# Mutating a minibinder against mitochondrial cardiolipin hydrolase

The target is mitochondrial cardiolipin hydrolase: MGACLSIAGPLPQQRALFFPDRAMPCRQALKGQPCRRKHCTYEHDASRSSLMQLLAVIGDATTTLDVCVFTITCNELADAIIAAAKRKVRVRVITDDIQATSQGSDVSELARTPGVTLRTDHQKEAHMHHKFALVDGTTLVNGSFNWTRAAVLTNYENVAITSGAPGLIGEYTREFERLWRAGSDSKIRP

The starting binder has 64 residues: MTEMERFIRRVMAELRGDPRRLREYRRLVRRVARLRPGSRAYKRADYRLKDFEVEYYMEKRRAQ

The two are predicted to dock like this:
């Protein structure tokens, strides 16, 4: 394809988030409620918190939420997934089989949540190392960031958030569907 | 070993020079381990454990 065509339509919107955050979000701020601490050291300004901005993107889901991540141990992100299911968003989660079956992980809670369907990658020789999510089939979240406590608090991570890019987003949609078909239903019983 | 177990071990290793904080962290870890995943009590306990970890790492970063 040698010609660059000017295509009528919206330009892609893209931005990046970087970790670690300097402070975790205040839980009252996440609920839209006032914080009573005089000198709260937690973050209240979404513009200064990559986690708060990511939570907002997931919170915008209205029809579908497809999550394909290696590990989920960040409670705030798991809560956002659960909240989407409570809003009747179709939620599908693909995660690594070793992480999914451990006691005490957020994955076991997710597997028990009505409205969340969870599958694991069954390939023992290669890990499913993706870290991406598709919101309403129109917004892509991808990067280095596992959805873990360690990644938020201690790791240098990047996340790109892309909308208005149907070509790229379609490629990720096909990858999600490929893995979904190949995956196994969670062995974690509700 | 899960990512959560690996992270907990890392925090415990970093706390070896501070027996009071290590004892408190172990208590928080044990409380979560005793509770049914998905219960309200489990979630409260896990958030309390996370608060300890968050405050520790925020403090550590300021000291750098």

The site on the target combines a largely nonpolar patch (Pro20, Met24, Tyr42, Leu153), a polar, acidic stretch (Asn75, Glu76, Asp79, Glu109), a loop around Gln103, and a helix carrying Arg149. The binder meets it mainly through helix 3, with help from helix 1.

Every structure and binding effect described here is a computational prediction, not a measurement. Each design mutates the baseline, meaning the best binder so far.

## Tyr57Asn

Q: Is the Tyr57Asn design predicted to bind worse than the baseline?

A: Yes, far worse. In helix 3, the binder's Tyr57 rests against target Leu153 and Thr154. With asparagine there, the binder cannot be placed reliably. A short polar amide probably cannot cover that surface as an aromatic ring does.

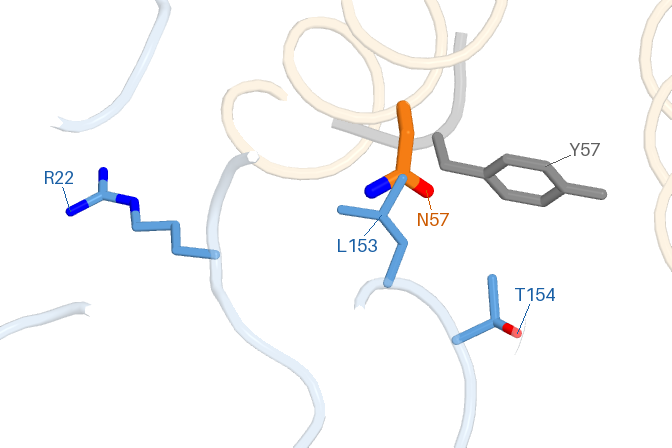
Tyr57Asn, with the old side chain gray, the new one orange, and target Arg22, Leu153 and Thr154 blue. Here and below, any dashes link polar atoms that lie close in one sampled model; some don't hold up in repeat predictions, and the text doesn't count them.

## Leu49Ala/Glu53Arg

Q: Is Leu49Ala/Glu53Arg expected to make the binder stickier?

A: No, about equally sticky, so the baseline stays. In helix 3, Leu49 only grazes target Arg149, while Glu53 forms a salt bridge with it. Neither replacement keeps a steady contact, which suggests that this bridge is dispensable.

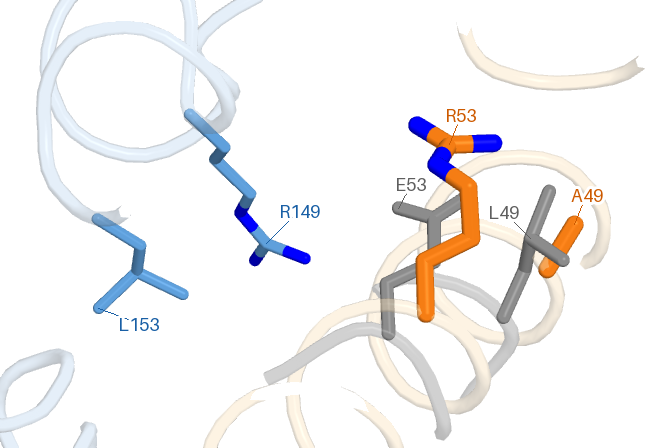
Leu49Ala/Glu53Arg beside target Arg149 and Leu153.

## Glu3Arg/Arg61Pro

Q: In what direction, if any, does Glu3Arg/Arg61Pro move predicted binding?

A: Sharply downward. In helix 1, Glu3 touches target Thr71 and hydrogen-bonds through its backbone to Gln99. In helix 3, Arg61 lies against target Pro20 and Arg22 and bonds to the backbone of Asp21. The mutant has no trustworthy bound arrangement. Proline may disrupt the helix, but the charge reversal could also be responsible.

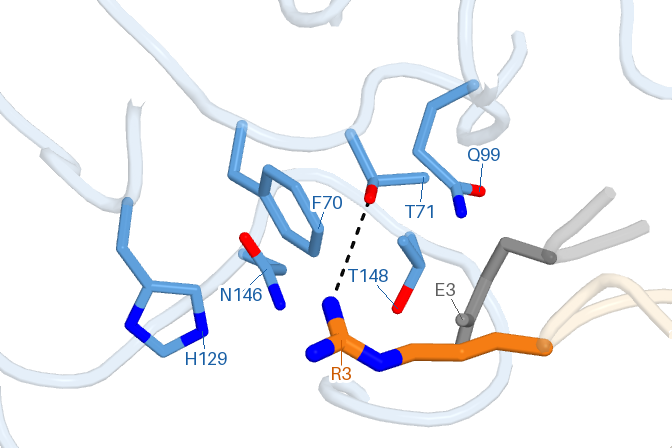
Glu3Arg among target residues including Phe70, Thr71 and Gln99.

## Phe7Glu/Asp51Ile

Q: Is Phe7Glu/Asp51Ile predicted to improve on the baseline?

A: No, it is a large step backward. Phe7 in helix 1 packs against target Arg149 and Ala150, whereas Asp51 in helix 3 only brushes target Arg27 and Tyr42. How the mutant docks is uncertain. Losing the ring is a plausible cause, though neither mutation is tested alone.

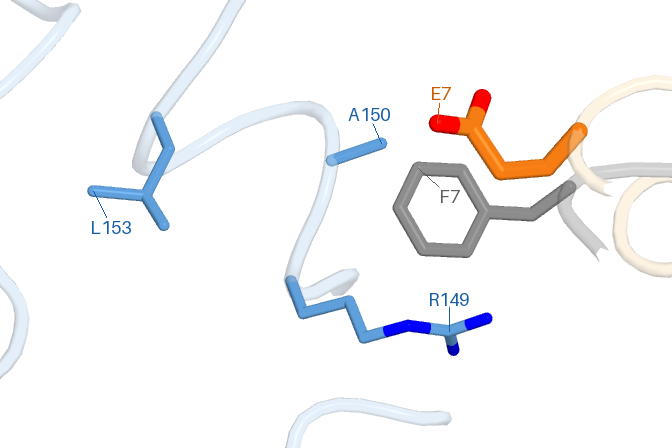
Phe7Glu near target Arg149, Ala150 and Leu153.

## Val54Leu

Q: How does Val54Leu change predicted binding?

A: It erodes binding. Val54 in helix 3 nestles among target Met24, Tyr42 and Leu153, and the leucine design finds no convincing fit. Both side chains are hydrophobic, so the difference probably lies in shape: leucine is larger and branches farther from the backbone.

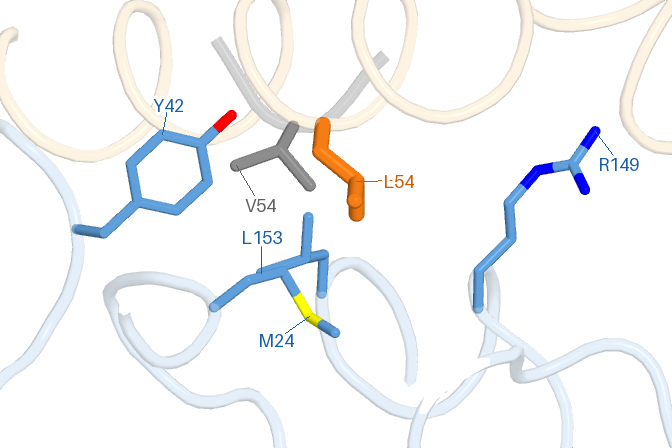
Val54Leu with target Met24, Tyr42, Arg149 and Leu153.

## Phe7Trp/Pro37Tyr

Q: Does Phe7Trp/Pro37Tyr tend to improve or spoil modelled binding?

A: It seems to do neither, and is not kept. Trp7 retains the contact with target Ala150 but loses Arg149. In a binder loop, Pro37 skims target Ser108 and Arg112, while Tyr37 leans on Gly104. Position 7 appears to accept another aromatic ring, at least in this pairing.

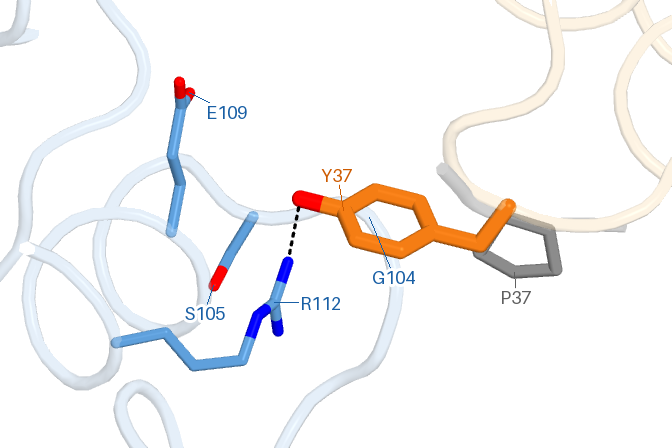
Pro37Tyr, with the old binder laid onto the new pose, near target Gly104, Ser105, Glu109 and Arg112.

## Pro37Ala

Q: Is the Pro37Ala design predicted to bind worse than the baseline?

A: No, they are comparable, and proline stays. The backbone of Ala37 hydrogen-bonds to target Arg112, which proline hardly reaches. A bond made by a loop may simply replace one with water, bringing little net benefit.

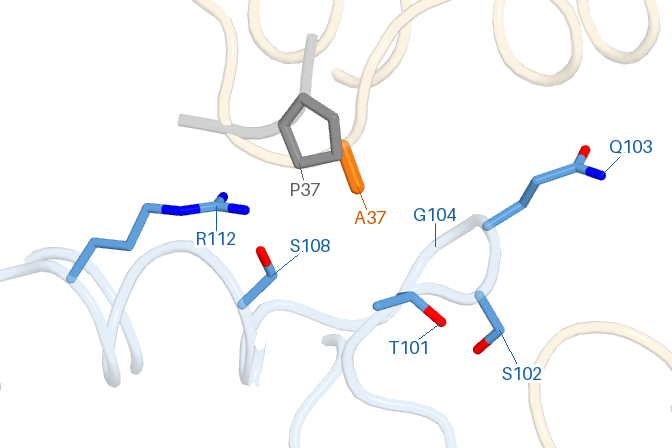
Pro37Ala near target residues including Gly104, Ser108 and Arg112.

## Asp46Lys/Tyr47Trp

Q: Is Asp46Lys/Tyr47Trp expected to make the binder stickier?

A: No, about equally sticky, so neither mutation is kept. In helix 3, Asp46 hydrogen-bonds to target Asn75 and pairs with Arg149; lysine instead forms salt bridges with target Asp106 and Glu109. Trp47 keeps tyrosine's packing against target Arg27 and Asn75 and adds Glu76, but loses the hydrogen bond to Asp79. Gains and losses may cancel.

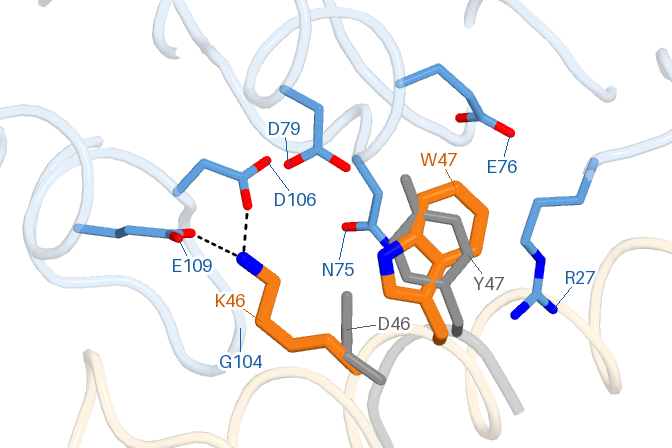
Asp46Lys/Tyr47Trp with target residues including Arg27, Asn75, Asp79, Asp106 and Glu109.

## Lys43Asn/Val54Leu

Q: In what direction, if any, does Lys43Asn/Val54Leu move predicted binding?

A: Far downward. Lys43 in helix 3 forms salt bridges with target Asp79 and Glu109, which neutral asparagine cannot do, and no dependable complex emerges. Val54Leu alone is a smaller setback, so losing the lysine probably adds to the damage.

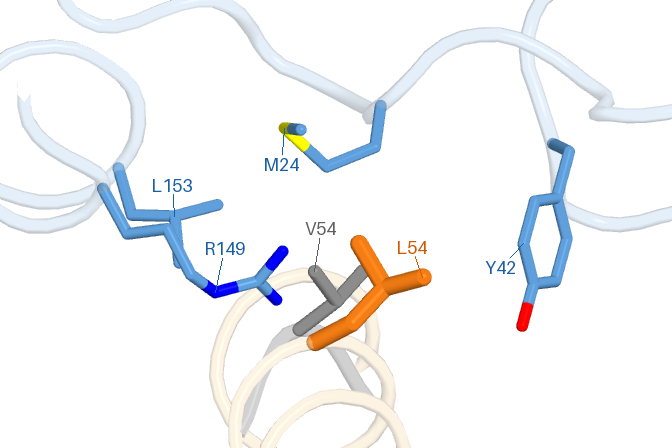
Val54Leu in the double mutant, beside target Met24, Tyr42, Arg149 and Leu153.

## Lys50Gln

Q: Is Lys50Gln predicted to improve on the baseline?

A: Yes, it is a large improvement and becomes the baseline. Lys50 in helix 3 forms a salt bridge with target Glu76, but also sits close to the positive Arg149. Glutamine hydrogen-bonds to Glu76 and to both the side chain and backbone of target Asn75, and packs against Asn75 and Arg149.

A neutral amide can donate and accept hydrogen bonds, so it likely suits this mixed-charge spot while relieving repulsion. Elsewhere, binder Thr2, Arg10 and Val29 gain contacts with target Gln99, Thr154 and Gln103, respectively.

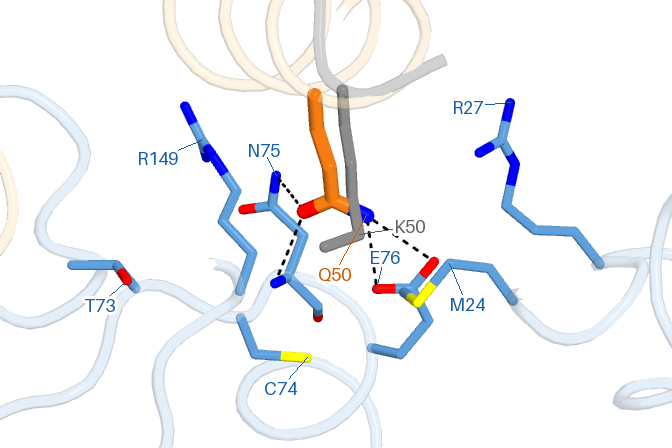
Lys50Gln among target residues including Asn75, Glu76 and Arg149.

## Ala33Leu/Val54Met

Q: Briefly, how does Ala33Leu/Val54Met change predicted binding?

A: It boosts binding, and both mutations join the baseline. In helix 2, Ala33 scarcely reaches target Gln103, while the longer leucine packs against it, although Val29 loses its backbone bond there. Met54 holds on to target Met24 and Leu153 but not Tyr42. Flexible methionine may fit position 54 more easily than leucine does, but the credit cannot be divided between the two mutations.

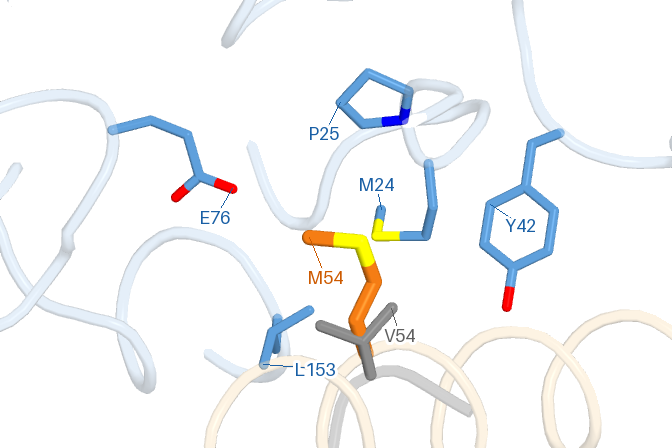
Val54Met with target Met24, Pro25, Tyr42, Glu76 and Leu153.

## Met54Val/Arg61Trp

Q: Does Met54Val/Arg61Trp tend to improve or spoil modelled binding?

A: It improves it, giving a new baseline. Restoring valine recovers the contact with target Tyr42. Arg61, which by now touches target Pro20 and bonds to the backbone of Leu153, gives way to a ring spread across Pro20, Arg22, Met24 and Leu153. Binder Gln64 also gains a hydrogen bond to target Arg22. Tryptophan's broad face plausibly suits this largely nonpolar patch, though valine may share the credit.

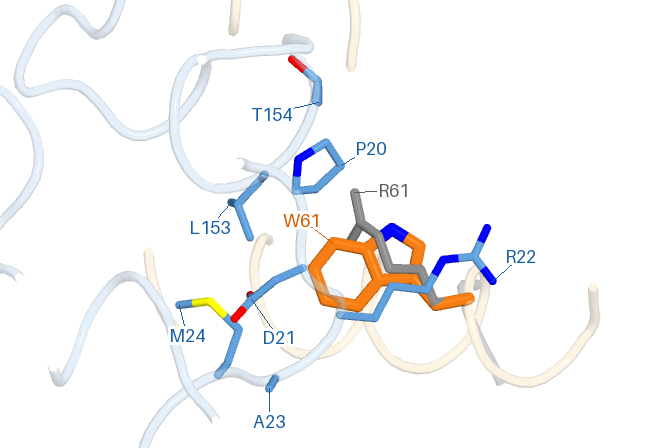
Arg61Trp with target residues including Pro20, Arg22, Met24 and Leu153.

## Glu53Tyr

Q: Is the Glu53Tyr design predicted to bind worse than the baseline?

A: Yes, far worse. Tyrosine replaces the salt bridge to target Arg149 with packing. Binder Gln50 gains contacts, but Met4 loses its hold on target Thr73, Gln103 and Arg149. Since Leu49Ala/Glu53Arg gives up the same bridge at no clear cost, the likelier problem is that the bulky ring unsettles the packing of helix 1.

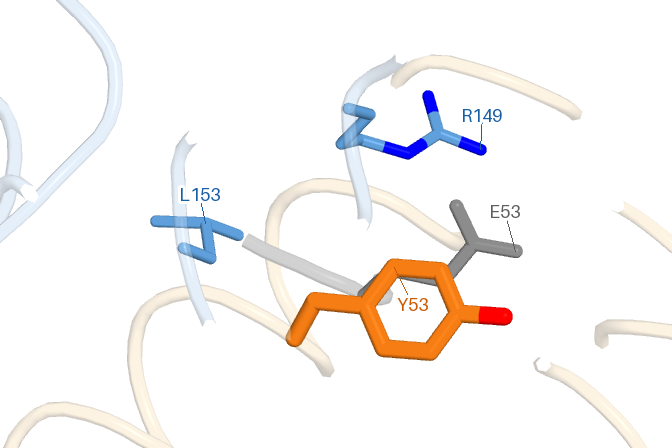
Glu53Tyr beside target Arg149 and Leu153.

## Thr2Ser

Q: Is Thr2Ser expected to make the binder stickier?

A: No, about equally sticky, so threonine remains. Just before helix 1, Thr2 rests on target Gln99 and Ser102. Serine, lacking a methyl group, only grazes them, while binder Met4 picks up target Gly104. The threonine's packing seems minor or easily offset.

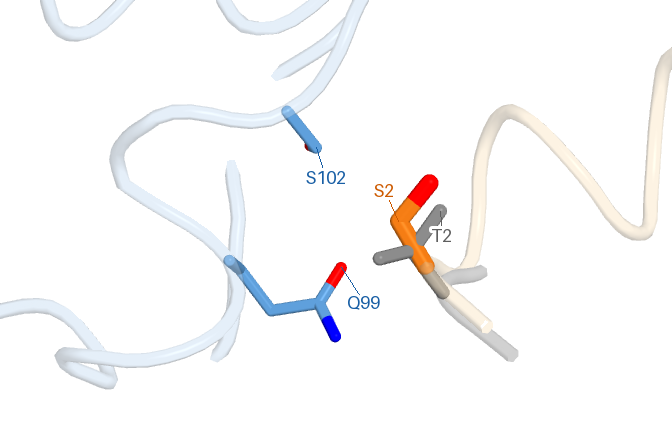
Thr2Ser beside target Gln99 and Ser102.

## Arg10Glu

Q: In what direction, if any, does Arg10Glu move predicted binding?

A: It stays about where it is, and the baseline is unchanged. Arg10 in helix 1 packs against and hydrogen-bonds to target Thr154, which glutamate hardly touches. Tolerance of a charge reversal suggests that this contact contributes little.

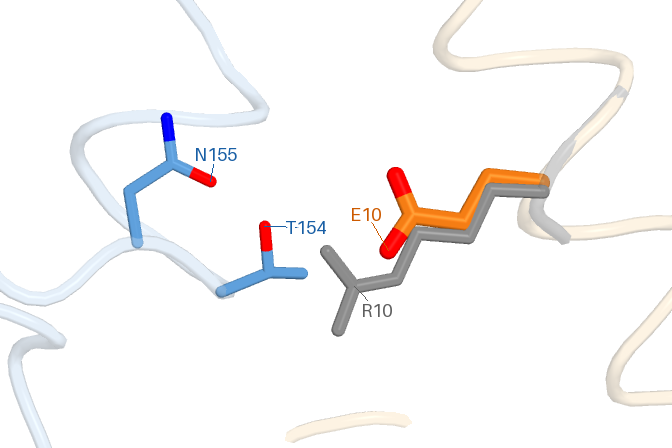
Arg10Glu near target Thr154 and Asn155.

## Glu55Asp

Q: Is Glu55Asp predicted to improve on the baseline?

A: No, it is roughly equal and is not kept. In helix 3, Glu55 makes only glancing contact with target Tyr42. The shorter aspartate hydrogen-bonds to that tyrosine, but binder Val54 stops packing against it, possibly an even trade.

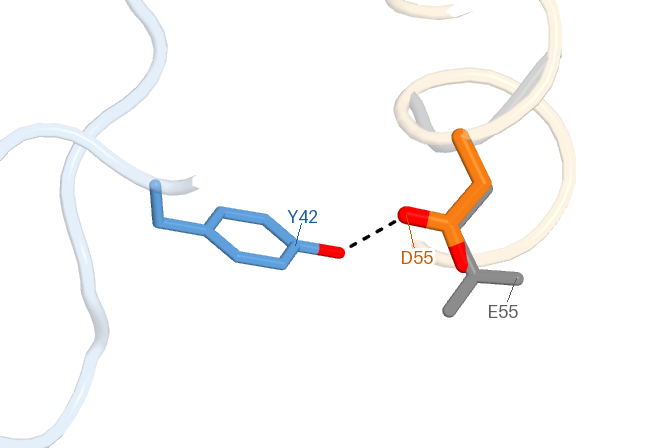
Glu55Asp beside target Tyr42.

## What this target wants from a binder

The best design carries Ala33Leu/Lys50Gln/Arg61Trp and is predicted to bind far better than the start, with a confidently modelled interface: MTEMERFIRRVMAELRGDPRRLREYRRLVRRVLRLRPGSRAYKRADYRLQDFEVEYYMEKWRAQ

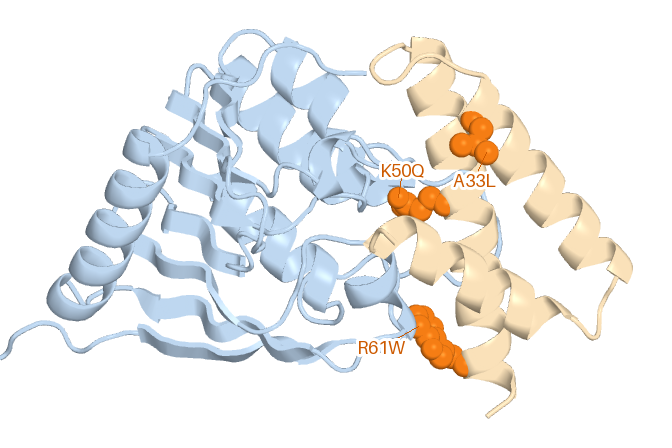
The final complex, with the target pale blue, the binder pale orange, and the Ala33Leu/Lys50Gln/Arg61Trp side chains as orange spheres.

The predictions favor an interface carried by helix 3. The clearest preference is at binder position 50, where a neutral, hydrogen-bonding glutamine outperforms lysine among target Asn75, Glu76 and Arg149. Over the target's Met24 and Leu153 patch, they favor compact Val54 with aromatic Tyr57 and Trp61, while Leu33 adds packing against target Gln103. The gains with Leu33 and Trp61 each come alongside a change at position 54.

Paired mutations also suggest keeping a positive side chain at binder position 43, facing target Asp79 and Glu109, and an aromatic one at position 7, facing target Ala150. Binder positions 2, 10, 37 and 55 tolerate the replacements tried, as do 46 and 47 together.

The changes to avoid are asparagine at 57, leucine at 54 and tyrosine at 53, along with the pairs Glu3Arg/Arg61Pro and Phe7Glu/Asp51Ile.